An antibody Fv against a DUF551 domain-containing protein from Dorea, edit by edit

The target is a DUF551 domain-containing protein from the bacterium Dorea, and the chain used here may be one domain of it. The binder is an antibody Fv, with heavy-chain residues marked H: and light-chain residues marked L:. Numbering runs sequentially along each chain as shown. All structures and outcomes described here come from computation, not from experiment.

Target sequence: MDKTYAPIENKSQEKIKVESIDIVVTGPKEKPYYAIKYRKVGSNDDCIGYGSYTLEYVLEWKEQCFELIEQENNDFGKWIPCSERLPKDRQIVVADIECGIEDRMCIFAYFKIVDHMEHWINANTGFPVLANVVQWTPLPELYREEQ

The site combines strands (Glu98 to Gly100, Lys112 to Val114, His116 to His119, Ile121) with loops (Arg90, Asp115 and Asn124 to Asn132). It offers greasy patches at Phe127, Pro128, Leu130 and Met117, charges at Lys112, Asp115 and Glu118, and exposed loop backbone.

Starting design: VH: EVKLHQSGAELVNPGASVKISCKAPGYSFDDILIEWVKQRPGHGLEWIGEINTELGRTNYNEKFKDKATFTADTSSNTAYMQLSSLTSDDSAVYYCAKFLLHYWGQGTTVTVSS VL: DIELTQSPSSMYASLGERVTITCKASQDYSNRINWFQQKPGKSPKTLIYHTNKLMDGVPSRFSGSGSGQDYSLIISSLEFEDMGIYYCLQLREYPYTFGGGTKLELK

Predicted starting complex, target first:
Amino acid sequence: MDKTYAPIENKSQEKIKVESIDIVVTGPKEKPYYAIKYRKVGSNDDCIGYGSYTLEYVLEWKEQCFELIEQENNDFGKWIPCSERLPKDRQIVVADIECGIEDRMCIFAYFKIVDHMEHWINANTGFPVLANVVQWTPLPELYREEQ
Amino acid sequence: EVKLHQSGAELVNPGASVKISCKAPGYSFDDILIEWVKQRPGHGLEWIGEINTELGRTNYNEKFKDKATFTADTSSNTAYMQLSSLTSDDSAVYYCAKFLLHYWGQGTTVTVSS
Amino acid sequence: DIELTQSPSSMYASLGERVTITCKASQDYSNRINWFQQKPGKSPKTLIYHTNKLMDGVPSRFSGSGSGQDYSLIISSLEFEDMGIYYCLQLREYPYTFGGGTKLELK
């Protein structure tokens, strides 16, 4: 149309990174309503996003606007230094601990924040890990036999 | 703001038992670990042990494992230490503390009469 | 058991003076040292955890340092309210053990 007319549509689209995303269905069976339910990476809260009576619109929005990040799968089998990243609150991991000079061992532990203080807890005993935790790796998902 | 409230002073006879309570605020009880400490003039401070109040698991200093017994009531956010077979050596101020001794109760004085 | 030897056992210092209290561990790998203050008739108050981390609400004139067997609590400029007894505490191995204390008095 007019060449001097600038688009006013916002085209800046960085995808929202999410830990989980689903399409939930509400309303009566003869007129279902589809909506996106998601949880942002690092958030404890679920959000309700775009919804429509037309499933194809919701699917298109989901694909265009969200990126699913499965952090535990991406990190499986990889040692992560505590100096780079700590696990989520209360996530059970394998922790590599420094028992003495050049004396290391692995334990099951979880990370906990109490009043802004960072603590490691031995997952088997429920007591604090007294040694320094150097690095950690997430646990694999358990095998389940599906039919 | 994380204050532990302990039960009041006790005057007890030799050979008796005493039970000291330690209550945390219910709305801010994020740390489930409670430690117990003995303080006497001339003997300094001694760690008695600790309890994980969620699991009921205890960890005692070997010196005190036949003297002290820890319990907890999660519904009231209260931990307890029972001292048994009291002697004059058990006369002391006893503290509870929360999570690696970061927050301390006001102390409970136990006096074992002669 | 890890023994903690505090020095000095008592001291006098003037307002505004830099004060250093030391804590020597009997073993090399005691890097989990806390410092706390106790005033007469009061419960202990933790100042420093993990050798050098300041508890919330503790004035910045307090600091901690050390490694291996040698640890220090430093008050950069002594104030009137800093009187009391200071203790170190190791949380590296069971049983937890305390230093003998340092009584700090103003001149």
């Amino acid at each position: 149309m007019d060449k001097t007319y600038a688009p006013i549509e916002n085209k800046s689209q960085e995808k929202i990174k999410v830990e989980s995303i689903d399409i939930v269905v509400t309303g009566p069976k003869e007129k279902p309503y589809y909506a996106i339910k998601y949880r942002k990476v690092g958030s404890n809260d679920d959000c309700i996003g775009y919804g429509s009576y037309t499933l194809e619109y919701v699917l298109e929005w989901k694909e265009q606007c969200f990126e699913l990040i499965e952090q535990e799968n991406n990190d499986f089998g990889k040692w992560i230094p505590c100096s780079e990243r700590l696990p989520k609150d209360r996530q059970i991991v394998v922790a590599d601990i420094e028992c003495g000079i050049e004396d290391r061992m692995c334990i099951f532990a979880y990370f906990k924040i109490v009043d802004h203080m960072e603590h490691w807890i031995n997952a088997n005993t429920g007591f604090p890990v007294l040694a320094n935790v150097v690095q950690w790796t997430p646990l694999p998902e358990l095998y389940r036999e599906e039919q | 703001e994380v204050k532990l409230h302990q039960s009041g002073a006790e005057l007890v006879n030799p050979g008796a038992s005493v039970k000291i309570s330690c209550k945390a605020p219910g709305y801010s009880f994020d740390d489930i670990l409670i430690e117990w400490v003995k303080q006497r003039p001339g003997h300094g401070l001694e760690w008695i042990g600790e309890i994980n109040t969620e699991l009921g698991r205890t960890n005692y200093n070997e010196k005190f494992k036949d003297k002290a017994t820890f319990t907890a009531d999660t519904s009231s956010n209260t931990a307890y230490m029972q001292l048994s077979s009291l002697t004059s050596d058990d006369s002391a101020v006893y503290y509870c503390a929360k999570f690696l001794l970061h927050y301390w109760g006001q102390g409970t004085t136990v006096t074992v009469s002669s | 058991d890890i023994e903690l030897t505090q020095s000095p056992s008592s001291m006098y210092a003037s307002l505004g003076e830099r004060v250093t209290i030391t804590c020597k561990a009997s073993q090399d790998y005691s890097n989990r040292i806390n410092w706390f203050q106790q005033k007469p008739g009061k419960s202990p108050k933790t100042l420093i955890y993990h050798t050098n981390k300041l508890m919330d609400g503790v004035p910045s004139r307090f600091s901690g340092s050390g490694s291996g067997q040698d640890y220090s609590l430093i008050i950069s400029s002594l104030e009137f309210e800093d009187m009391g007894i200071y203790y170190c505490l190791q949380l590296r191995e069971y049983p937890y053990t305390f230093g003998g204390g340092t009584k700090l008095e103003l001149k």

In the starting model, the heavy chain covers Phe127, Pro128 and the strand around Asp115 and Met117, while the light chain covers Met117, Leu130 and the backbone near Cys99.

Step 1 was H:His102Asp + L:Tyr29Phe. H:His102, in CDR-H3, packed on the target's Met117, and L:Tyr29, in CDR-L1, on its Gly100. Predicted affinity hardly moved, so the starting design remained the running best. H:Asp102 still packed on Met117, but L:Phe29 lost its contact. H:Lys98 gained a salt bridge with the target's Asp115 while H:Asp30 lost its backbone hydrogen bond to Lys112, a trade that may have evened out.

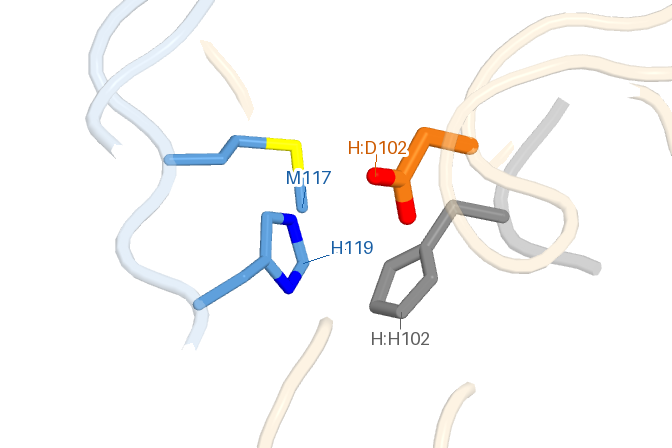
H:His102Asp beside the target's Met117 and His119, with the old side chain in gray, the new one in orange and target residues in blue. Throughout, dashed lines are the polar contacts of just the one model drawn; the text goes by what most predictions agree on, which may be fewer bonds.

Step 2 was H:Ile32Pro + H:Arg57Lys. H:Ile32, in CDR-H1, made only slight contact with the target's Lys112. H:Arg57, in CDR-H2, hydrogen-bonded to the backbone of Asn124 and packed on Phe127. The pair ranked level with the running best, which stayed. H:Pro32 touched nothing, while H:Lys57 kept both of the arginine's contacts, plausibly because it is also long and positively charged.

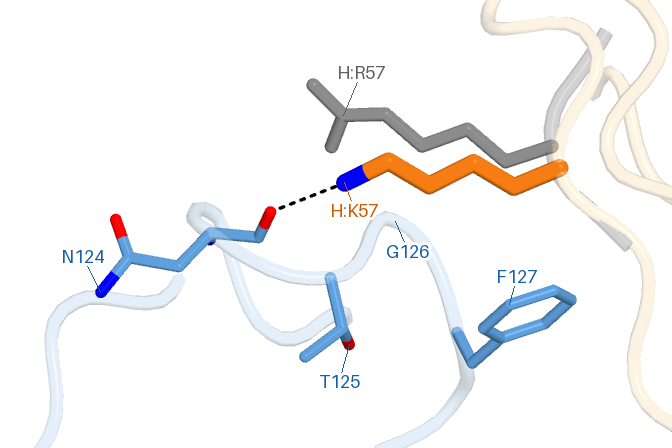
H:Arg57Lys near the target's Asn124, Thr125, Gly126 and Phe127.

Step 3 was H:Leu100Ile + H:His102Met, both in CDR-H3. H:Leu100 packed on the target's His119 and Pro128, and H:His102 on Met117. The modelled interaction was neither clearly stronger nor weaker, and the running best was kept. H:Ile100 held Pro128 but not His119, and H:Met102 still packed on Met117. Similar size and greasiness probably explain the small effect at 100.

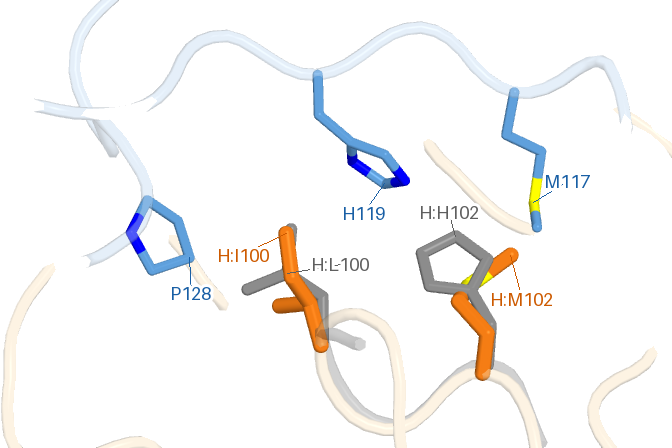
H:Leu100Ile and H:His102Met near the target's Met117, His119 and Pro128.

Step 4 was H:Phe99Leu + H:Leu100Ile. H:Phe99, in CDR-H3, only grazed the target's His119, while H:Leu100 packed on His119 and Pro128. Predicted affinity was about the same, and the running best did not change. H:Leu99 now packed on Val114 and Met117, and H:Ile100 kept both old contacts. The contacts do not show why the added packing brought no gain.

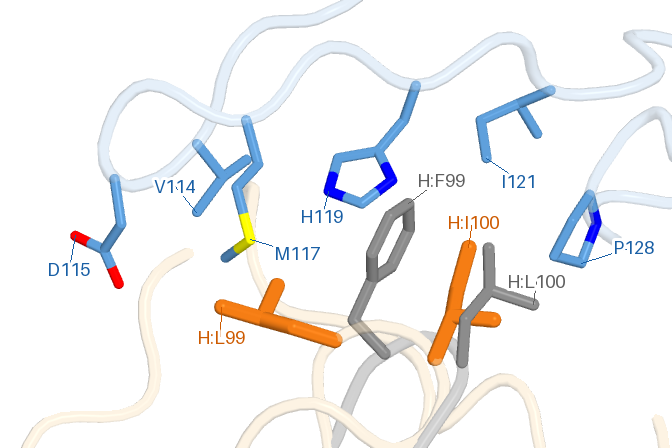
H:Phe99Leu and H:Leu100Ile near the target's Val114, Asp115, Met117, His119, Ile121 and Pro128.

Step 5 was H:Arg57Lys + L:Arg92Tyr. H:Arg57 held the backbone of Asn124 and packed on Phe127. L:Arg92, in CDR-L3, hydrogen-bonded to the backbone of Cys99 and packed on Ala131. This pair was expected to be a weaker binder, and the running best stayed. The model was too uncertain to read new contacts. Since H:Lys57 had been tolerated in step 2, suspicion falls on L:Tyr92, which lacks arginine's charge, though nothing isolates it.

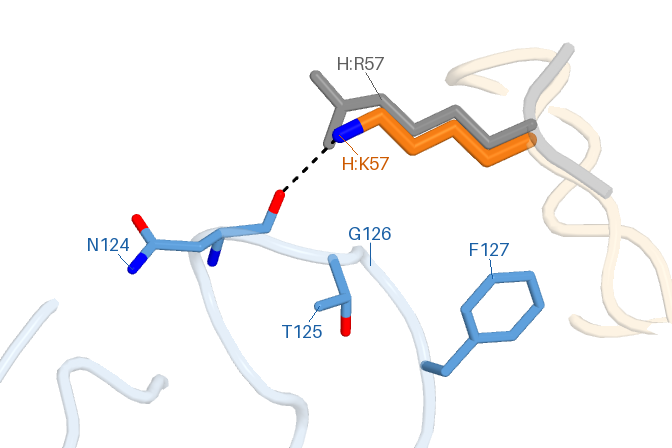
H:Arg57Lys near the target's Asn124, Thr125, Gly126 and Phe127.

Step 6 was L:Arg32Tyr + L:Arg92Gln. L:Arg32, in CDR-L1, hydrogen-bonded to the backbone of the target's Val129 and Leu130 and packed on Leu130; L:Arg92 held Cys99 and Ala131 as before. The pair ranked about level, leaving the running best in place. L:Tyr32 kept only the packing on Leu130, and L:Gln92 touched nothing steadily. Elsewhere, H:Asp31 formed a salt bridge with Lys112 and H:Arg57 packed on Thr125, which may have offset the losses, including that of H:Asp30's backbone bond to Lys112.

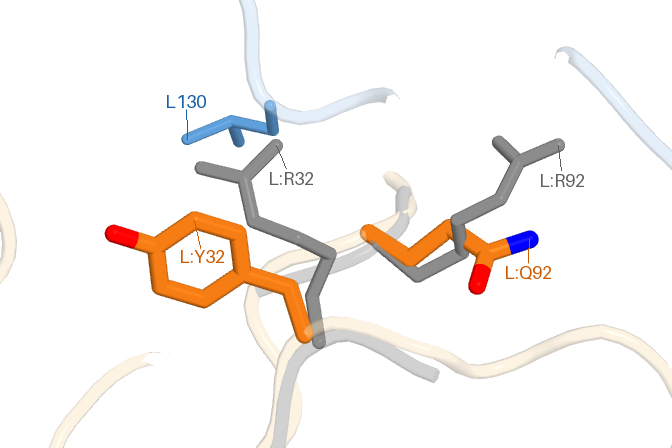
L:Arg32Tyr and L:Arg92Gln near the target's Leu130, with the old binder laid onto the new pose.

Step 7 was H:Tyr103Ile + L:Tyr29Ala. H:Tyr103, in CDR-H3, hydrogen-bonded to the target's Asp115 and packed on Met117, and L:Tyr29 packed on Gly100. Predicted affinity was essentially unchanged, so the running best stood. Neither new side chain kept a steady contact. The likely inference is that these tyrosine contacts contributed little overall.

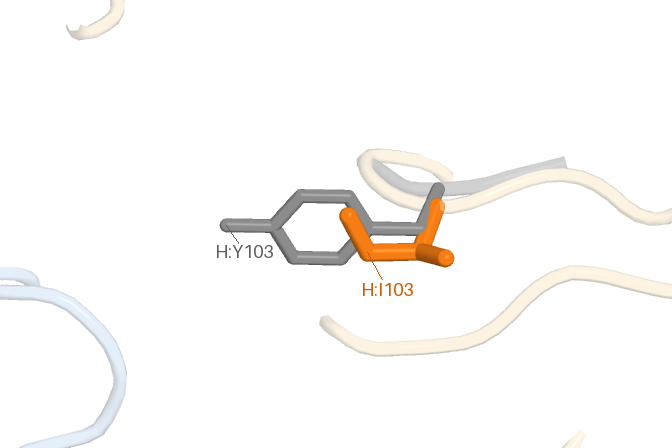
H:Tyr103Ile, with the old binder laid onto the new pose and no target residue close enough to be drawn.

Step 8 was H:Asp30Leu + H:Asn52Ile. H:Asp30, in CDR-H1, made a backbone hydrogen bond to the target's Lys112. H:Asn52, in CDR-H2, hydrogen-bonded to the backbone of Gly126 and packed on Phe127. The modelled interaction stayed about as strong, and the running best was retained. H:Leu30 made only slight contact with Lys112, while H:Ile52 packed on Gly126 and Phe127 but, being nonpolar, could not keep the hydrogen bond. New light-chain contacts with Glu118, His116 and the backbone of Glu98 may have compensated.

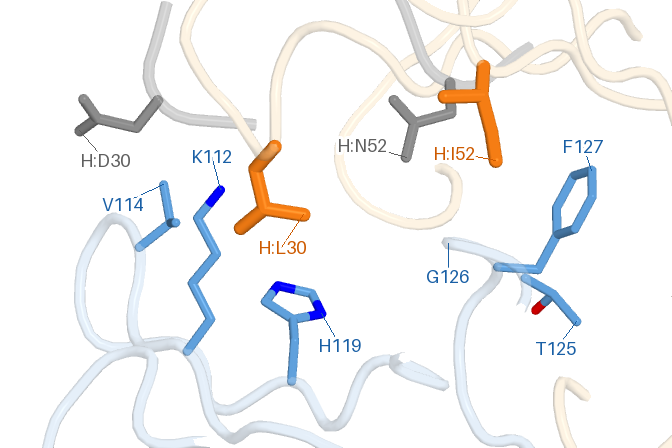
H:Asn52Ile and H:Asp30Leu near the target's Lys112, Val114, His119, Thr125, Gly126 and Phe127.

Step 9 was H:Leu100Tyr + L:Tyr94Glu. H:Leu100 packed on the target's His119 and Pro128, and L:Tyr94, in CDR-L3, on Leu130. The pair was expected to reduce affinity, and the running best stayed. No new contacts could be read reliably. One plausible cause is a charged glutamate placed against greasy Leu130, but the bulkier H:Tyr100 may share the blame.

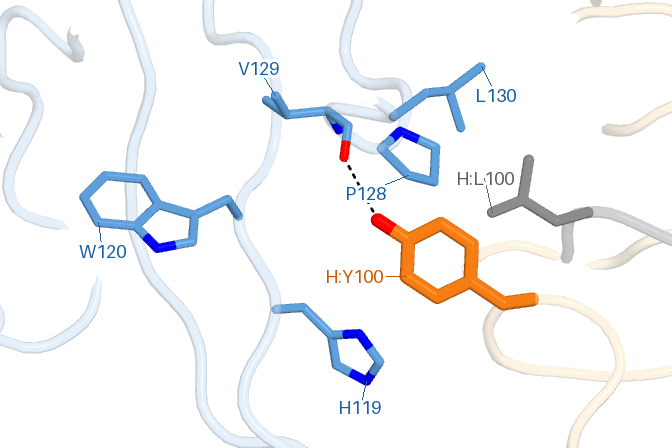
H:Leu100Tyr near the target's His119, Trp120, Pro128, Val129 and Leu130.

Step 10 was H:Phe99Asn + H:His102Ser. H:Phe99 only grazed the target's His119, and H:His102 packed on Met117. This design ranked higher and became the running best, carrying both edits forward. H:Asn99 hydrogen-bonded to Asp115, His119 and the backbone of Val114, and H:Ser102 still packed on Met117. H:Lys98 also gained a salt bridge with Asp115, and L:Asp56 a hydrogen bond to His116. A polar side chain at 99 probably suits this polar stretch better than phenylalanine, though the two edits were not separated.

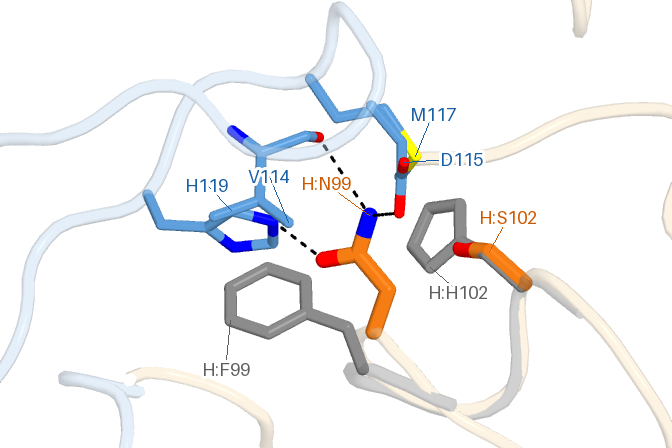
H:Phe99Asn and H:His102Ser near the target's Val114, Asp115, Met117 and His119, with the old binder laid onto the new pose.

Step 11 was H:Glu50Ile + L:Tyr96Val. H:Glu50, in CDR-H2, packed on the target's Phe127, and L:Tyr96, in CDR-L3, on Leu130. Predicted affinity barely shifted, and the running best was unchanged. H:Ile50 packed on Phe127 and Pro128, but the smaller L:Val96 lost Leu130. H:Asn52 and L:Met55 also lost packing, on Phe127 and Met117 respectively, so the greasier residue at 50 may have been offset by losses elsewhere.

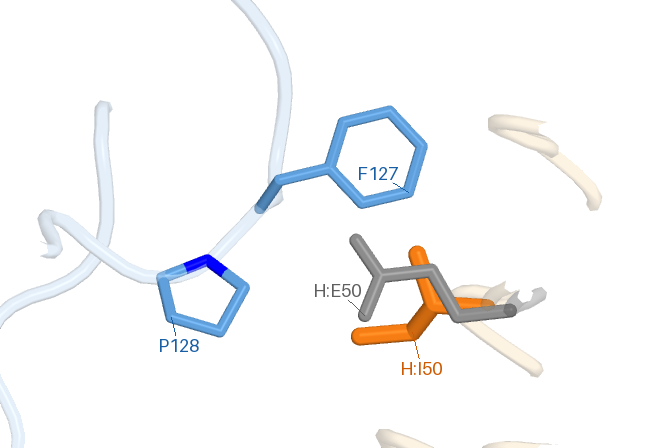
H:Glu50Ile near the target's Phe127 and Pro128.

Step 12 was H:Asn99Gln + L:Arg92Tyr. H:Asn99 carried the hydrogen bonds to Asp115, His119 and Val114's backbone, and L:Arg92 held the backbone of Cys99 and packed on Ala131. Predicted affinity was far lower, and the running best stayed. The model gave no trustworthy contacts. Glutamine is polar too but longer, so it may not fit where asparagine does; L:Tyr92 could equally be responsible.

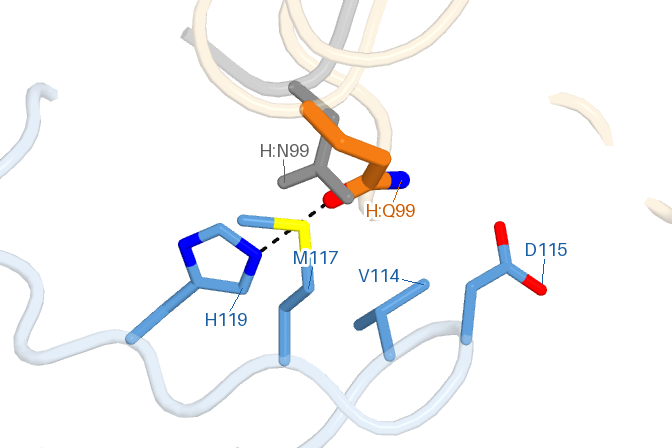
H:Asn99Gln near the target's Val114, Asp115, Met117 and His119.

Step 13 was L:Tyr49Leu + L:Met55Tyr. L:Tyr49, a framework residue, and L:Met55, in CDR-L2, both packed on the target's Met117. The modelled interaction got weaker, and the running best was kept. L:Leu49 still reached Met117, but L:Tyr55 did not. H:Lys98 lost its salt bridge with Asp115, H:Ser102 its packing on Met117 and L:Arg32 a bond to the backbone of Ala131. Lost packing on Met117 is a likely contributor.

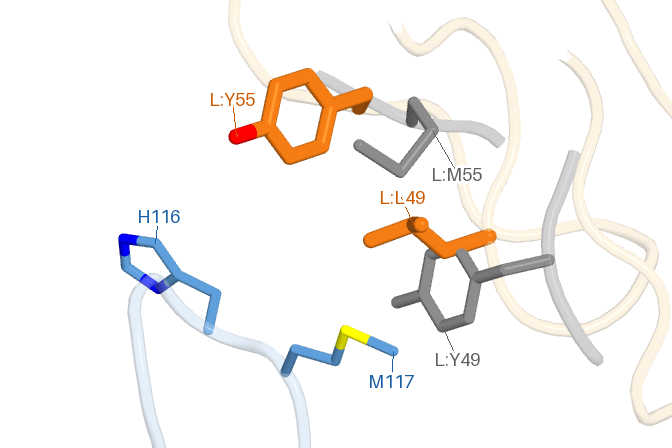
L:Tyr49Leu and L:Met55Tyr near the target's His116 and Met117.

Step 14 was H:Thr58Arg + H:Tyr103Phe. H:Thr58, in CDR-H2, made only slight contact with the target's Phe127, and H:Tyr103 now packed on Asp115. The result was a near tie, and the running best remained. H:Arg58 touched Phe127 just as lightly, and H:Phe103 packed on Asp115 as the tyrosine had. Phenylalanine keeps the aromatic ring, which probably explains the unchanged packing.

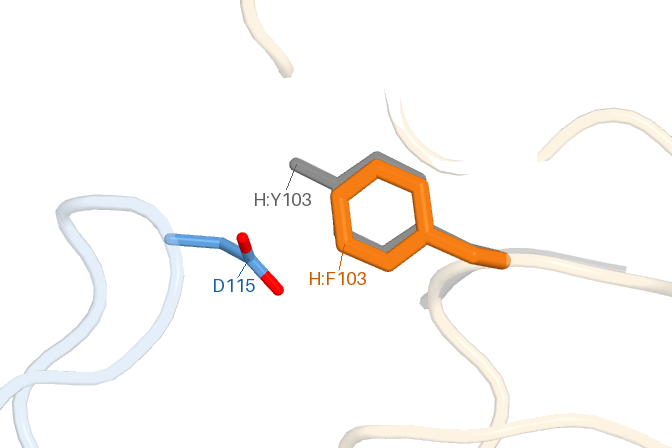
H:Tyr103Phe beside the target's Asp115.

Step 15 was H:Ile32Tyr + L:Tyr94Leu. H:Ile32 had no steady contact in the running best, while L:Tyr94 packed on the target's Leu130. The pair was expected to enhance affinity and became the running best, so both edits were carried forward. H:Tyr32 still made no steady contact, and L:Leu94 packed on Leu130 as before. A greasy leucine suits Leu130, but the contacts alone do not explain the gain.

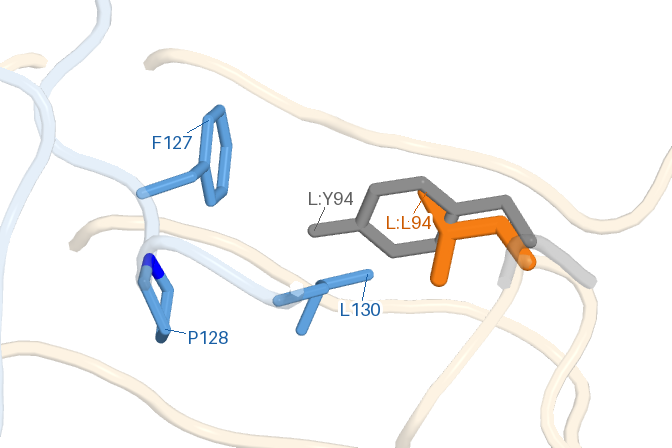
L:Tyr94Leu near the target's Phe127, Pro128 and Leu130.

Step 16 was H:Asn99Phe + L:Arg92Gln. H:Asn99 packed on the target's Val114 and hydrogen-bonded to Asp115, and L:Arg92 held the backbone of Cys99 and packed on Ala131. The design ranked far lower, and the running best stayed. H:Phe99 packed on His119 and Ile121 instead, and L:Gln92 only brushed Leu130. Phenylalanine cannot replace the hydrogen bond to Asp115, a probable part of the loss, alongside the missing arginine contacts.

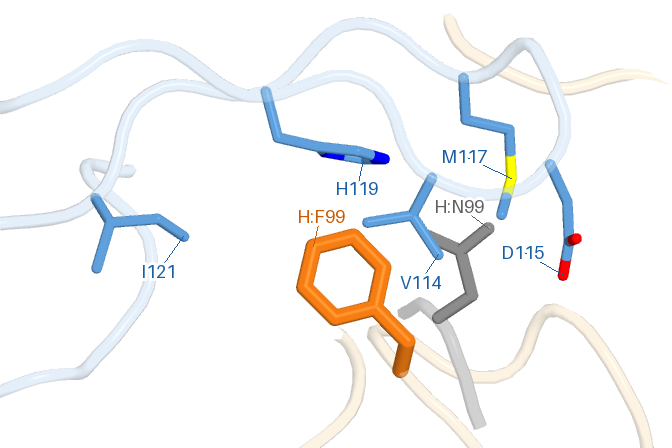
H:Asn99Phe near the target's Val114, Asp115, Met117, His119 and Ile121.

Step 17 was H:Leu101Phe + L:Tyr49Trp. H:Leu101, in CDR-H3, had no steady target contact, and L:Tyr49 packed on Met117. Predicted affinity was higher, and this design became the running best with both edits kept. H:Phe101 still touched nothing, but L:Trp49 packed on Met117 and Glu118, plausibly through its larger aromatic surface. H:Tyr32 now packed on Lys112 and hydrogen-bonded to His119, and H:Asp30 packed on Val114, while L:Asp56 lost its bond to His116.

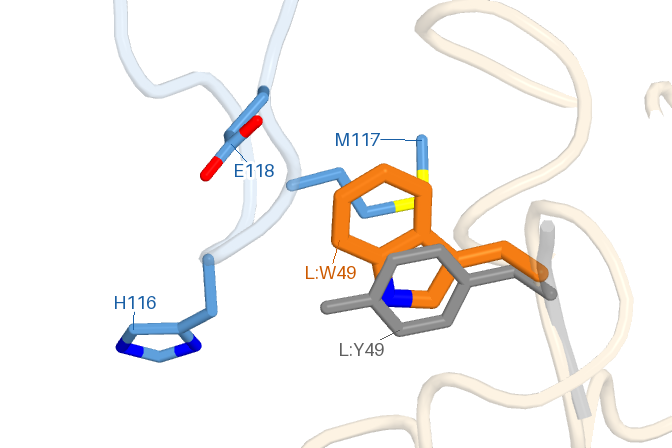
L:Tyr49Trp near the target's His116, Met117 and Glu118.

The design from step 17 is the overall best, and it ranked far higher than the start. It carries H:Ile32Tyr, H:Phe99Asn, H:Leu101Phe, H:His102Ser, L:Tyr49Trp and L:Tyr94Leu.

Final design: VH: EVKLHQSGAELVNPGASVKISCKAPGYSFDDYLIEWVKQRPGHGLEWIGEINTELGRTNYNEKFKDKATFTADTSSNTAYMQLSSLTSDDSAVYYCAKNLFSYWGQGTTVTVSS VL: DIELTQSPSSMYASLGERVTITCKASQDYSNRINWFQQKPGKSPKTLIWHTNKLMDGVPSRFSGSGSGQDYSLIISSLEFEDMGIYYCLQLRELPYTFGGGTKLELK

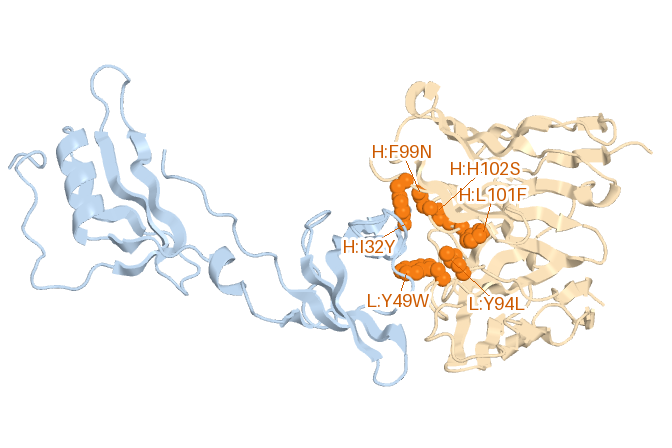
The whole final complex, with the target in pale blue, the binder in pale orange and the side chains that differ from the start as orange spheres.

What this target wants, as far as the predictions go, is polar chemistry around Asp115 and greasy or aromatic packing on either side. In the final model H:Lys98 forms a salt bridge with Asp115, and H:Asn99 and H:Ser102 hydrogen-bond to it. The predictions favor a short polar residue at H:99; glutamine and a return to phenylalanine both came with large drops, though each was paired with a change at L:92. H:102 tolerated several side chains, and serine came with a gain only alongside H:Asn99.

For packing, the predictions favor a mid-sized greasy residue at H:100 against Pro128, leucine at L:94 against Leu130, and a large aromatic at L:49 over Met117 and Glu118. H:Tyr32 joins Lys112 and His119 in the final model. The gains at 32, 94 and 49 came in pairs, so their separate shares are unknown.

Backbone contacts matter too. Arginine at L:92 looks worth keeping: tyrosine there accompanied losses twice, while glutamine was tolerated once and accompanied a large loss once. At H:57 either arginine or lysine can hold the Asn124 loop. Positions H:103 and L:29 appear forgiving. The predictions advise against glutamate facing Leu130 and, more tentatively, tyrosine at H:100 or L:55. H:Asp31 still sits near Asp115, where like charges should repel, so it is a reasonable place to look next.